# Substitutions in a minibinder against a Streptomyces I36 family protein

A tyrosine on one of the target's strands lies beneath a patch of aliphatic binder side chains, with a binder strand paired alongside it. The target is a peptidase inhibitor family I36 protein from Streptomyces alkaliterrae, and the binder has 67 residues. All structures and effects on binding described here are a prediction model's estimates, and none has been measured.

Target sequence: MRIRKLAAVGAALTATLVFAGPAQAGTATVYGCKSGEVCVYKNGNSGPSFSTYGDWAPTSSSKYVTGNVIFNNGKRYPGFDHIRWEGHMGSDKYKGCLHYEETTTGMTHGSSVYSGSAITFTKMIWGKECGATEYGMQRR

Starting binder: QPDRVEIPIVVNGEQVAVIVEDGRVRTSEDEEEMPLNRPTIREVRGHRFRFRARQDNGDLIVEVTPV

Structure prediction before any mutation:
Amino acid sequence: MRIRKLAAVGAALTATLVFAGPAQAGTATVYGCKSGEVCVYKNGNSGPSFSTYGDWAPTSSSKYVTGNVIFNNGKRYPGFDHIRWEGHMGSDKYKGCLHYEETTTGMTHGSSVYSGSAITFTKMIWGKECGATEYGMQRR
Amino acid sequence: QPDRVEIPIVVNGEQVAVIVEDGRVRTSEDEEEMPLNRPTIREVRGHRFRFRARQDNGDLIVEVTPV
Repeated sequence: MRIRKLAAVGAALTATLVFAGPAQAGTATVYGCKSGEVCVYKNGNSGPSFSTYGDWAPTSSSKYVTGNVIFNNGKRYPGFDHIRWEGHMGSDKYKGCLHYEETTTGMTHGSSVYSGSAITFTKMIWGKECGATEYGMQRR
Repeated sequence: QPDRVEIPIVVNGEQVAVIVEDGRVRTSEDEEEMPLNRPTIREVRGHRFRFRARQDNGDLIVEVTPV
């Protein structure tokens, strides 16, 4: 990350030059995704078009969100720090699981999935560690 | 459809991008591209990530997972 002053336009974007060091692990906003959130991005956007701190399981399709990237900037919280998501592209159904951002050892690892076509996300539930076959994005 | 997409990852609280451009995948810190359809482990600032870039119904999917 580069330290720089960033001019923000609009209420949702505040530009701050942040001196990045190893000791800042697990507390950072990354690409506009706050610590503890999972975030969804559309192609060409500089910040998330959707984010949630808790579980998200709308019961109406009018509340579904679309995007090309899902990124877990969650903090370690055993049993509730991996995000399992569901979605679709047209009639094709998908699911996935993403690792949280690790903070206890000074190492931070966000997990992401990108899809060239936008995914319509229908559910995002925090839970326990992803199994080896759950990682990334699979057909369901 | 944009020509270049940044996929966020974070390493020790620092933002590092995975760049998808013209169907090619690399990190913002390395010009060496990831092979398609073959899981590849690369170091980003001393930390290992598995990259899986593949086609699914003509759609590019990129998974980035720490290892």

That tyrosine is target Tyr114. Each candidate modifies the running best, initially the starting binder, and is compared with it. Substituted residues always belong to the binder, and the partners they touch belong to the target.

## Candidate 1: p.Arg54Lys, p.Ile61Leu, p.Val64His

Arg54 hydrogen-bonds to the target's Met137 backbone, Ile61 rests on Ser115 and Met137, and Val64 pairs with Ser112. The predicted effect is strongly negative, and the set is dropped. No reliable pose emerges. Losing two β-branched residues may unsettle the binder's pairing strand.

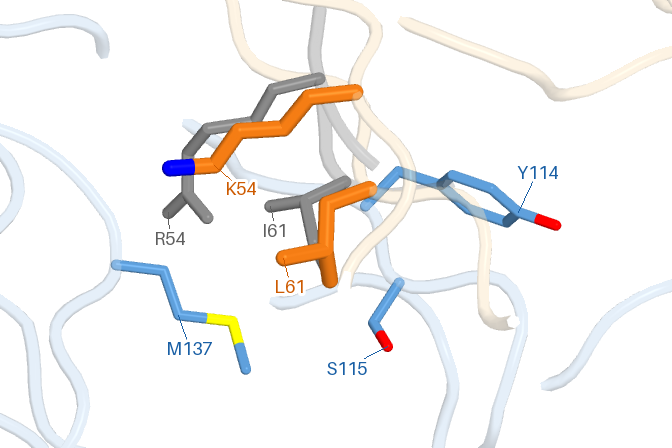
p.Ile61Leu and p.Arg54Lys near target Tyr114, Ser115 and Met137, with old side chains gray, new ones orange and target residues blue. These views use one predicted model apiece and draw its polar contacts as dashes; the text follows the consensus of the predictions, so the two can differ.

## Candidate 2: p.Gln15Lys, p.Asp56Tyr

Gln15 lies against target Val30 and Tyr31, bonding to the latter's backbone, while Asp56 forms a salt bridge with Arg139. This pair is expected to reduce affinity and is not kept. Lys15 only grazes its partners. Tyr56 reaches Tyr94 and hydrogen-bonds to Arg139, perhaps a poor trade for a charge pair.

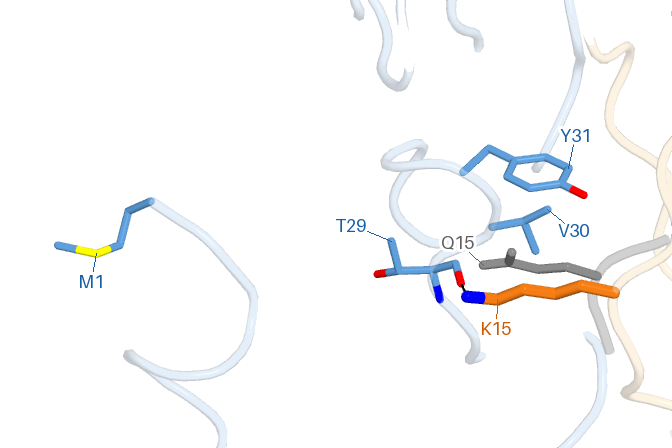
p.Gln15Lys beside target Val30 and Tyr31.

## Candidate 3: p.Pro2Leu, p.Gln15Lys, p.Phe49Met

Pro2 sits on target Asn43 and Gly44, Gln15 on Val30 and Tyr31, and Phe49 on His109. The combination is predicted to diminish binding, so the running best stands. Met49 retains His109, but Lys15 again makes little contact, and both Leu2 and binder Val5 leave Asn43. Thinner peripheral packing is a plausible cause.

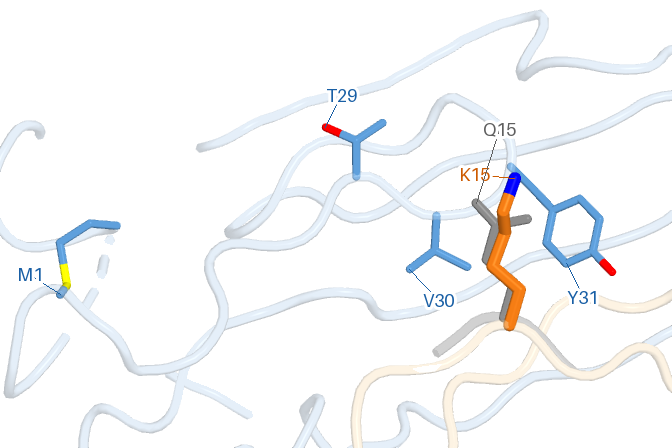
p.Gln15Lys with target Thr29, Val30 and Tyr31.

## Candidate 4: p.Pro2Thr, p.Pro8Leu, p.Ala17Leu

Pro8 nestles among target Tyr31, Tyr41 and Phe71, its backbone bonded to Ser112. Pro2 touches Asn43 and Gly44, and Ala17 brushes Tyr31. These substitutions are predicted to be very damaging and are discarded. The pose becomes uncertain. Proline stacks well against aromatic rings, and leucine may fit them poorly.

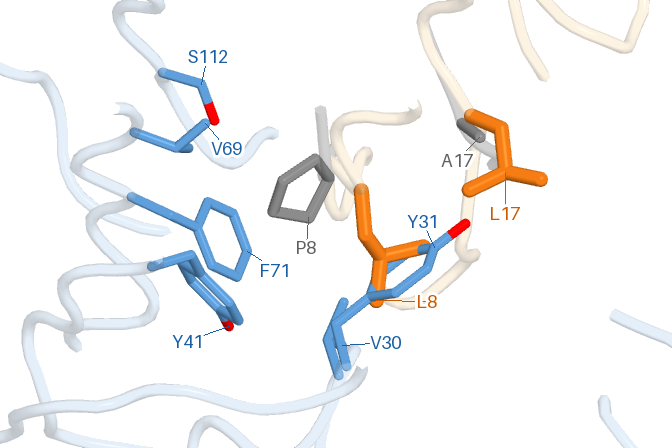
p.Pro8Leu and p.Ala17Leu, laid onto the earlier pose, by target Tyr31, Tyr41 and Phe71.

## Candidate 5: p.Glu6Phe, p.Pro8Ile, p.Leu60Phe

Glu6 skims target Tyr31, Pro8 occupies the aromatic cluster, and Leu60 covers Tyr114 while pairing with Gly116. The candidate is expected to reduce affinity sharply and is set aside. No dependable complex is modelled. Replacing Pro8 is again a suspect, though either phenylalanine could contribute.

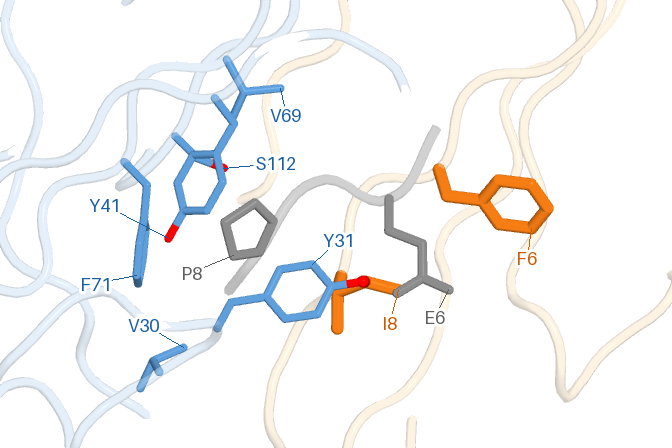
p.Pro8Ile and p.Glu6Phe near target Tyr31, Tyr41 and Phe71.

## Candidate 6: p.Ile9Met, p.Val10Ala, p.Gln15Pro

Ile9 lightly touches target Val30 and Phe71, Val10 contacts Val30, Glu101 and Thr108, and Gln15 meets Val30 and Tyr31. Together the substitutions are predicted to boost binding greatly, making this the running best.

Ala10 contacts Val30 and Phe71 and pairs its backbone with Gly110. Pro15 lies on Tyr31, and Met9 stays marginal. Binder Asn12 now pairs with Thr108 and touches Met107, while Pro8 adds Val69. A smaller residue 10 probably lets the backbones approach, although no substitution is tested alone.

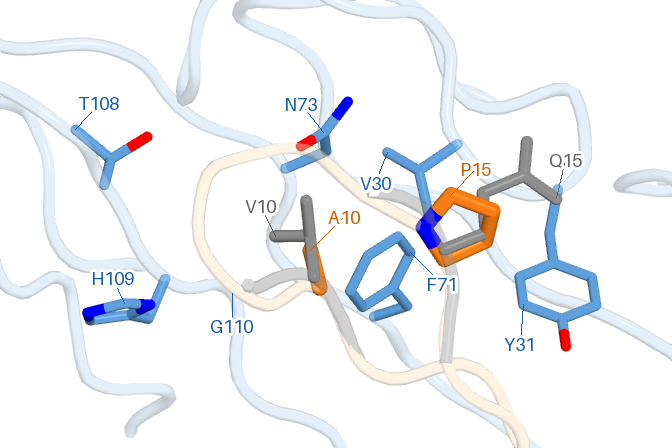
p.Val10Ala and p.Gln15Pro among target Val30, Tyr31, Phe71 and Gly110.

## Candidate 7: p.Asn12Asp, p.Asp59Asn

Asn12 touches target Met107 and bonds through its backbone to Thr108 and His109. Asp59 hydrogen-bonds with Ser115, Gly116 and Ser117. The predicted effect is positive, and both substitutions are carried forward. Asp12 gains hydrogen bonds to Thr103 and Thr105, whose hydroxyls suit a carboxylate. Asn59 keeps its network without the charge. Either could account for the gain.

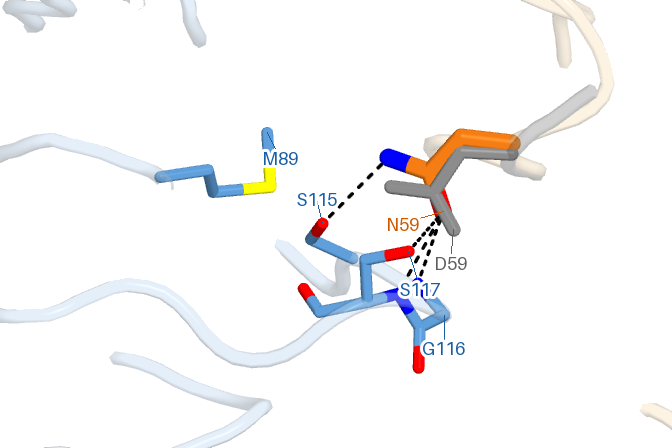
p.Asp59Asn beside target Ser115, Gly116 and Ser117.

## Candidate 8: p.Asp12Tyr, p.His47Gln, p.Ile61Val

Asp12 bonds to target Thr103 and Thr105, His47 bonds to His109, and Ile61 touches Met137. This set is predicted to be damaging and is not adopted. Tyr12 lies across Thr103, Met107 and His109 without the threonine bonds, Gln47 loses its hydrogen bond, and Val61 retains Met137. Binder Ala10 also unpairs from Gly110, suggesting that the bulky ring displaces the strand.

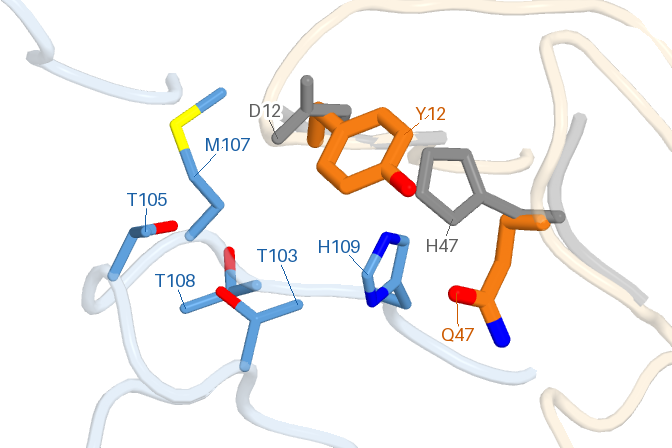
p.Asp12Tyr and p.His47Gln around target Thr103, Thr105 and His109.

## Candidate 9: p.Val16Ala, p.His47Val, p.Arg54Tyr

Val16 grazes target Tyr31, His47 touches and bonds to His109, and Arg54 bonds to the Met137 backbone. The trio is expected to enhance affinity and becomes the running best. Ala16 takes over a backbone hydrogen bond to Tyr31 from binder Ala17, Val47 rests on His109, and Tyr54 preserves the Met137 bond. Such modest shifts do not clearly explain the gain, though valine and tyrosine both suit strands.

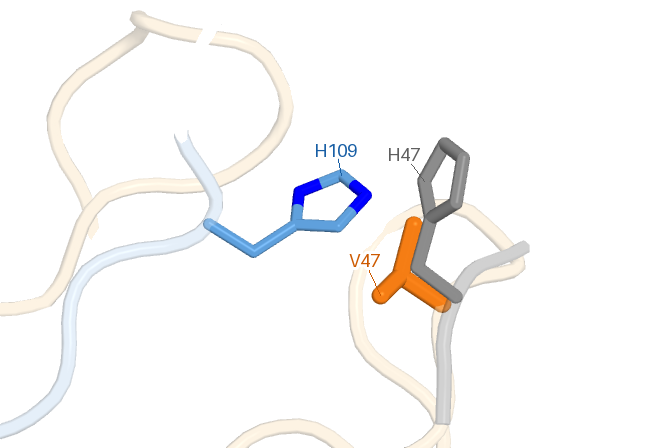
p.His47Val against target His109.

## Candidate 10: p.Glu6Arg, p.Pro8Phe

Glu6 is barely in reach of target Tyr31, while Pro8 contacts Tyr31, Tyr41, Val69 and Phe71. The pair is predicted to diminish binding severely and is dropped. Arg6 just brushes Val69. Phe8 keeps the aromatic partners but loses Val69 and the Ser112 bond, and binder Ala10 separates from Phe71 and Gly110. The larger ring probably props the strand away.

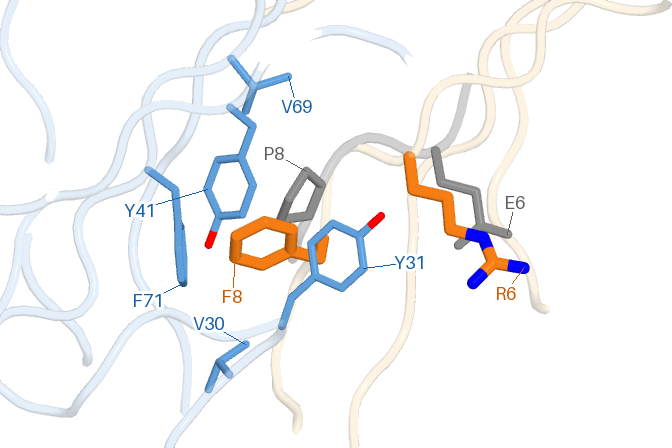
p.Pro8Phe and p.Glu6Arg near target Tyr31, Tyr41, Val69 and Phe71.

## Candidate 11: p.Gly13Trp, p.Asp56Trp, p.Pro66Lys

Gly13 pairs with target Thr108, Asp56 forms the Arg139 salt bridge, and Pro66 sits against His99, Glu101, His109 and Ser111. A large negative effect is predicted, leaving the running best unchanged. The binder finds no convincing pose. Tryptophan may strain the glycine loop, and the salt bridge is necessarily lost.

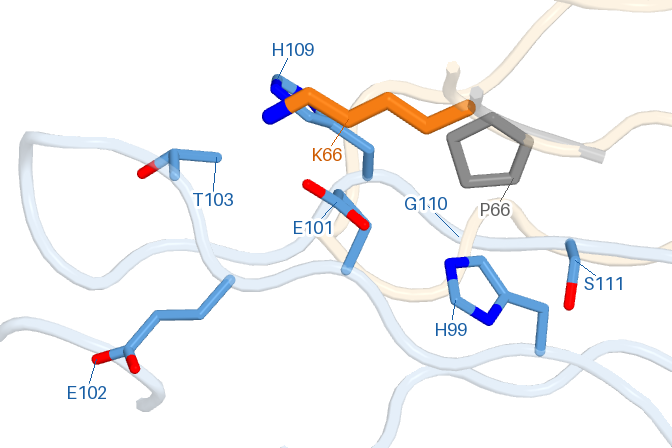
p.Pro66Lys, laid onto the earlier pose, by target His99, Glu101, His109 and Ser111.

## Candidate 12: p.Pro2Glu, p.Met9Glu, p.Tyr54Gln

Pro2 touches target Asn43, Met9 skims Val30, Tyr31 and Phe71, and Tyr54 bonds to Met137. Affinity is expected to fall steeply, and nothing is kept. The binder shifts, bringing Glu9 onto Met107, while Glu2 has no stable partner and Gln54 hardly reaches Met137. Binder Ile7 leaves Tyr114, and Pro8 leaves Tyr41 and Val69. A charge beside the hydrophobic patch may drive the movement.

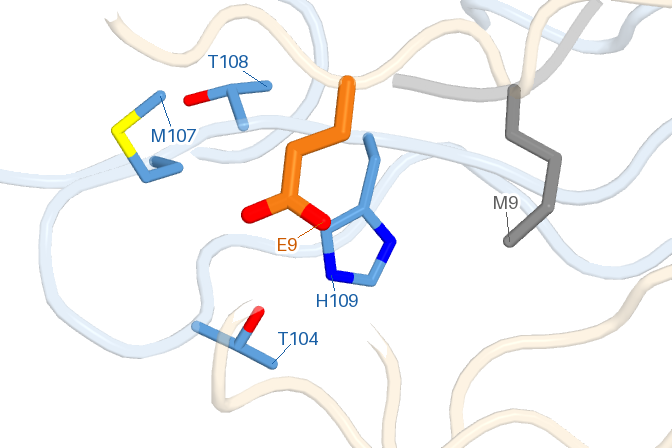
p.Met9Glu near target Met107, Thr108 and His109, with the old binder laid onto the new pose.

## Candidate 13: p.Val47Ser, p.Ile61Tyr, p.Pro66Ile

Val47 rests on target His109, Ile61 on Ser115 and Met137, and Pro66 on His99, Glu101, His109 and Ser111. The predicted effect is negative, so the running best remains. Ser47 bonds to His109, Tyr61 adds Met89, and Ile66 adds Tyr100 and Gly110, but binder Tyr54 loses its Met137 bond. Crowding by Tyr61 could be responsible; a wider footprint is evidently not enough.

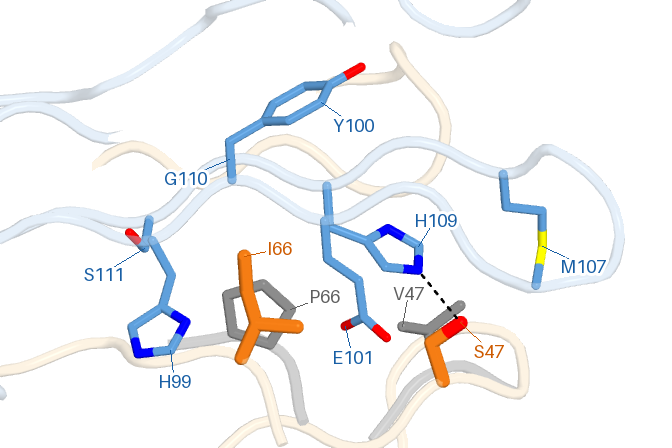
p.Pro66Ile and p.Val47Ser around target His99, Glu101 and His109.

## Candidate 14: p.Gln1Leu, p.Asp12Gln, p.Leu60Tyr

Gln1 bonds to target Gly116, Asp12 to Thr103 and Thr105, and Leu60 covers Tyr114. The set is predicted to be highly damaging and is discarded. Leu1 disengages, and Gln12 trades the threonines for packing on Met107 and His109. Tyr60 still pairs with Gly116 but leaves Tyr114, which hints that an aromatic ring fits poorly here.

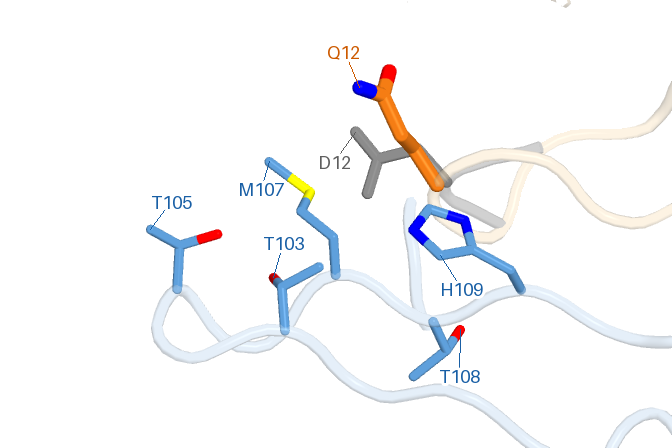
p.Asp12Gln beside target Thr103, Thr105, Met107 and His109.

## Candidate 15: p.Val47His, p.Phe49Thr, p.Val62Ile

Val47 contacts target His109, Phe49 grazes His109 and Gly110, and Val62 pairs with and leans on Tyr114. These substitutions are expected to reduce affinity greatly and go no further. Ile62 keeps valine's contacts, His47 turns to Gly106 and Met107, and Thr49 has no steady partner. Binder Ala10 loses Gly110 and Asp12 loses Thr103, so positions 47 and 49 may help seat that segment indirectly.

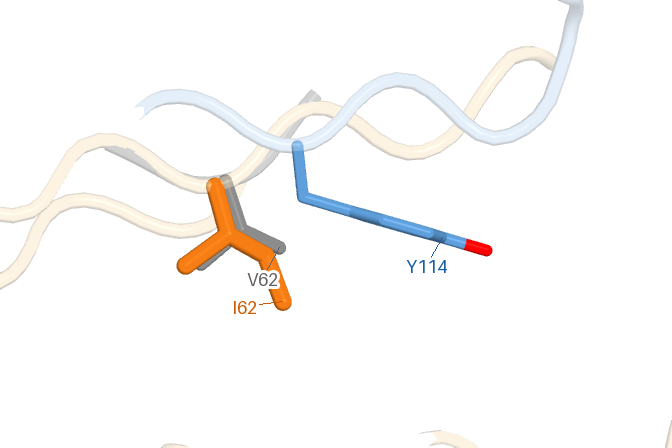
p.Val62Ile against target Tyr114.

## Candidate 16: p.Val5Asp, p.Ala10Glu, p.Asp12Glu

Val5 lies on target Tyr114, Ala10 on Val30 and Phe71, and Asp12 by Thr103 and Thr105. The predicted effect is heavily negative, and the candidate is dropped. In a shifted pose, Asp5 bonds to Asn43 and Tyr114, Glu10 meets target Thr16, and Glu12 detaches. Binder Pro8 loses Phe71 and Ser112. Glutamate is probably too large and charged for alanine's hydrophobic niche.

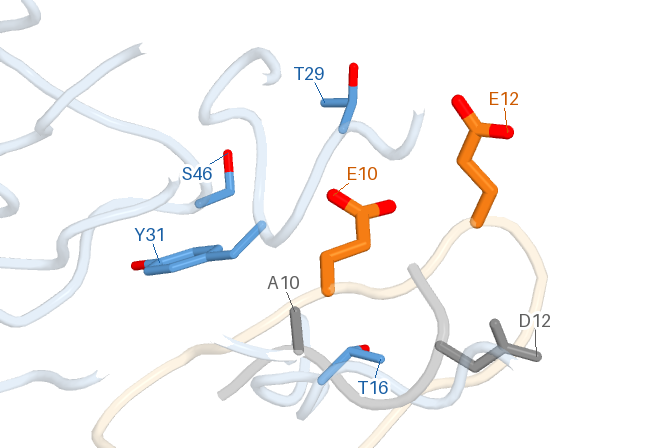
p.Ala10Glu and p.Asp12Glu with target Thr16, Thr29 and Tyr31, the old binder laid onto the new pose.

## Candidate 17: p.Asp12Asn, p.Thr40Val

Asp12 bonds to target Thr103 and Thr105, while Thr40 has no lasting target contact. The pair is predicted to be tolerated, with essentially no change, and the running best is retained. Asn12 gives up the threonines, touches Met107 and His109, and keeps its backbone bonds. Val40 stays clear of the target. The threonine bonds thus look dispensable, which tentatively points to Asn59 for candidate 7's gain.

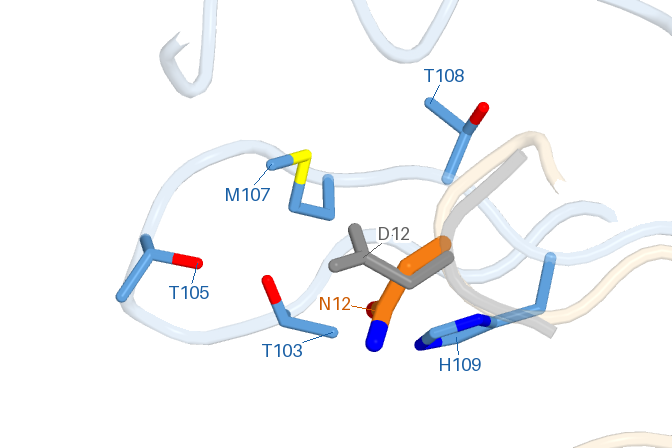
p.Asp12Asn near target Thr103, Thr105, Met107 and His109.

## Candidate 18: p.Ala10Ile, p.Pro15Ala, p.Leu60Glu

Ala10 touches target Val30 and Phe71 and pairs with Gly110, Pro15 rests on Tyr31, and Leu60 covers Tyr114. The combination is predicted to diminish binding and is not kept. Ala15 and Glu60 retain their partners. Ile10 adds packing on His109 and Gly110 but loses the backbone bond, and binder Asp12 leaves both threonines. Like the original valine, isoleucine seems to hold the backbones apart.

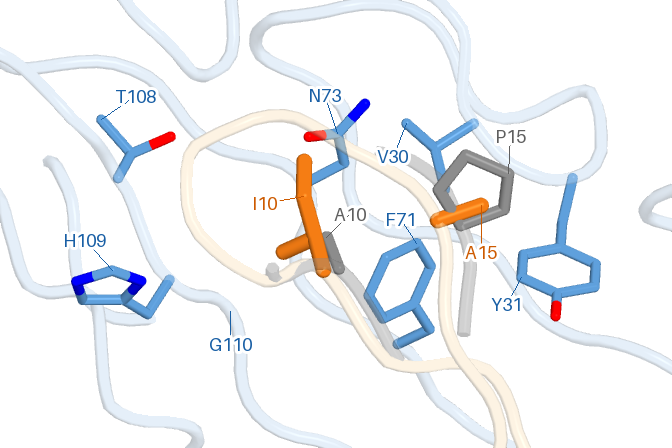
p.Ala10Ile and p.Pro15Ala among target Val30, Tyr31, Phe71 and Gly110.

## What this target wants from a binder

The best design overall is candidate 9, which also carries the substitutions of candidates 6 and 7. It is predicted to bind far better than the starting binder, with a confidently modelled interface.

Final binder: QPDRVEIPMAVDGEPAAVIVEDGRVRTSEDEEEMPLNRPTIREVRGVRFRFRAYQDNGNLIVEVTPV

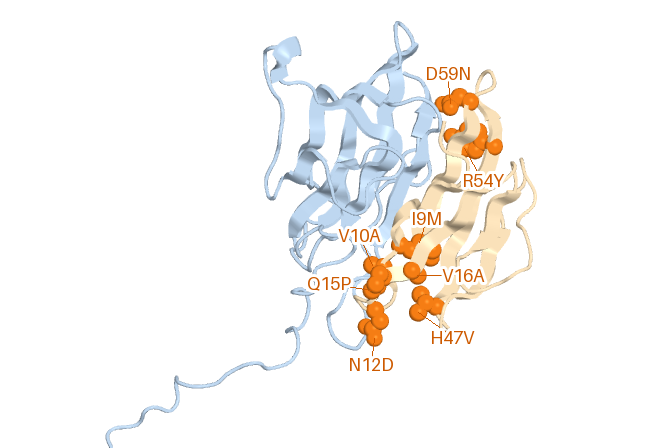
The final complex, with the target pale blue, the binder pale orange and side chains that differ from the start as orange spheres.

The predictions favor backbone pairing along the target's Thr108 to Gly116 stretch, through binder positions 10, 12, 13, 60, 62 and 64. They favor proline at 8 for the target's aromatic cluster, alanine at 10 beside Gly110, a short Asp or Asn at 12, and glycine at 13. Aliphatic residues at binder positions 5, 7, 60 and 62 cover target Tyr114.

Around this core, the favored binder has Pro15 on Tyr31, Val47 on His109, Tyr54 and Ile61 at Met137, Asp56 opposite Arg139, and Asn59 at Ser115 and Ser117. Because the substitutions come in groups, each preference is an inference. The predictions disfavor replacing Pro8, enlarging positions 10 or 12, placing acidic residues against the hydrophobic patches, and gaining side-chain contacts at the expense of backbone pairing.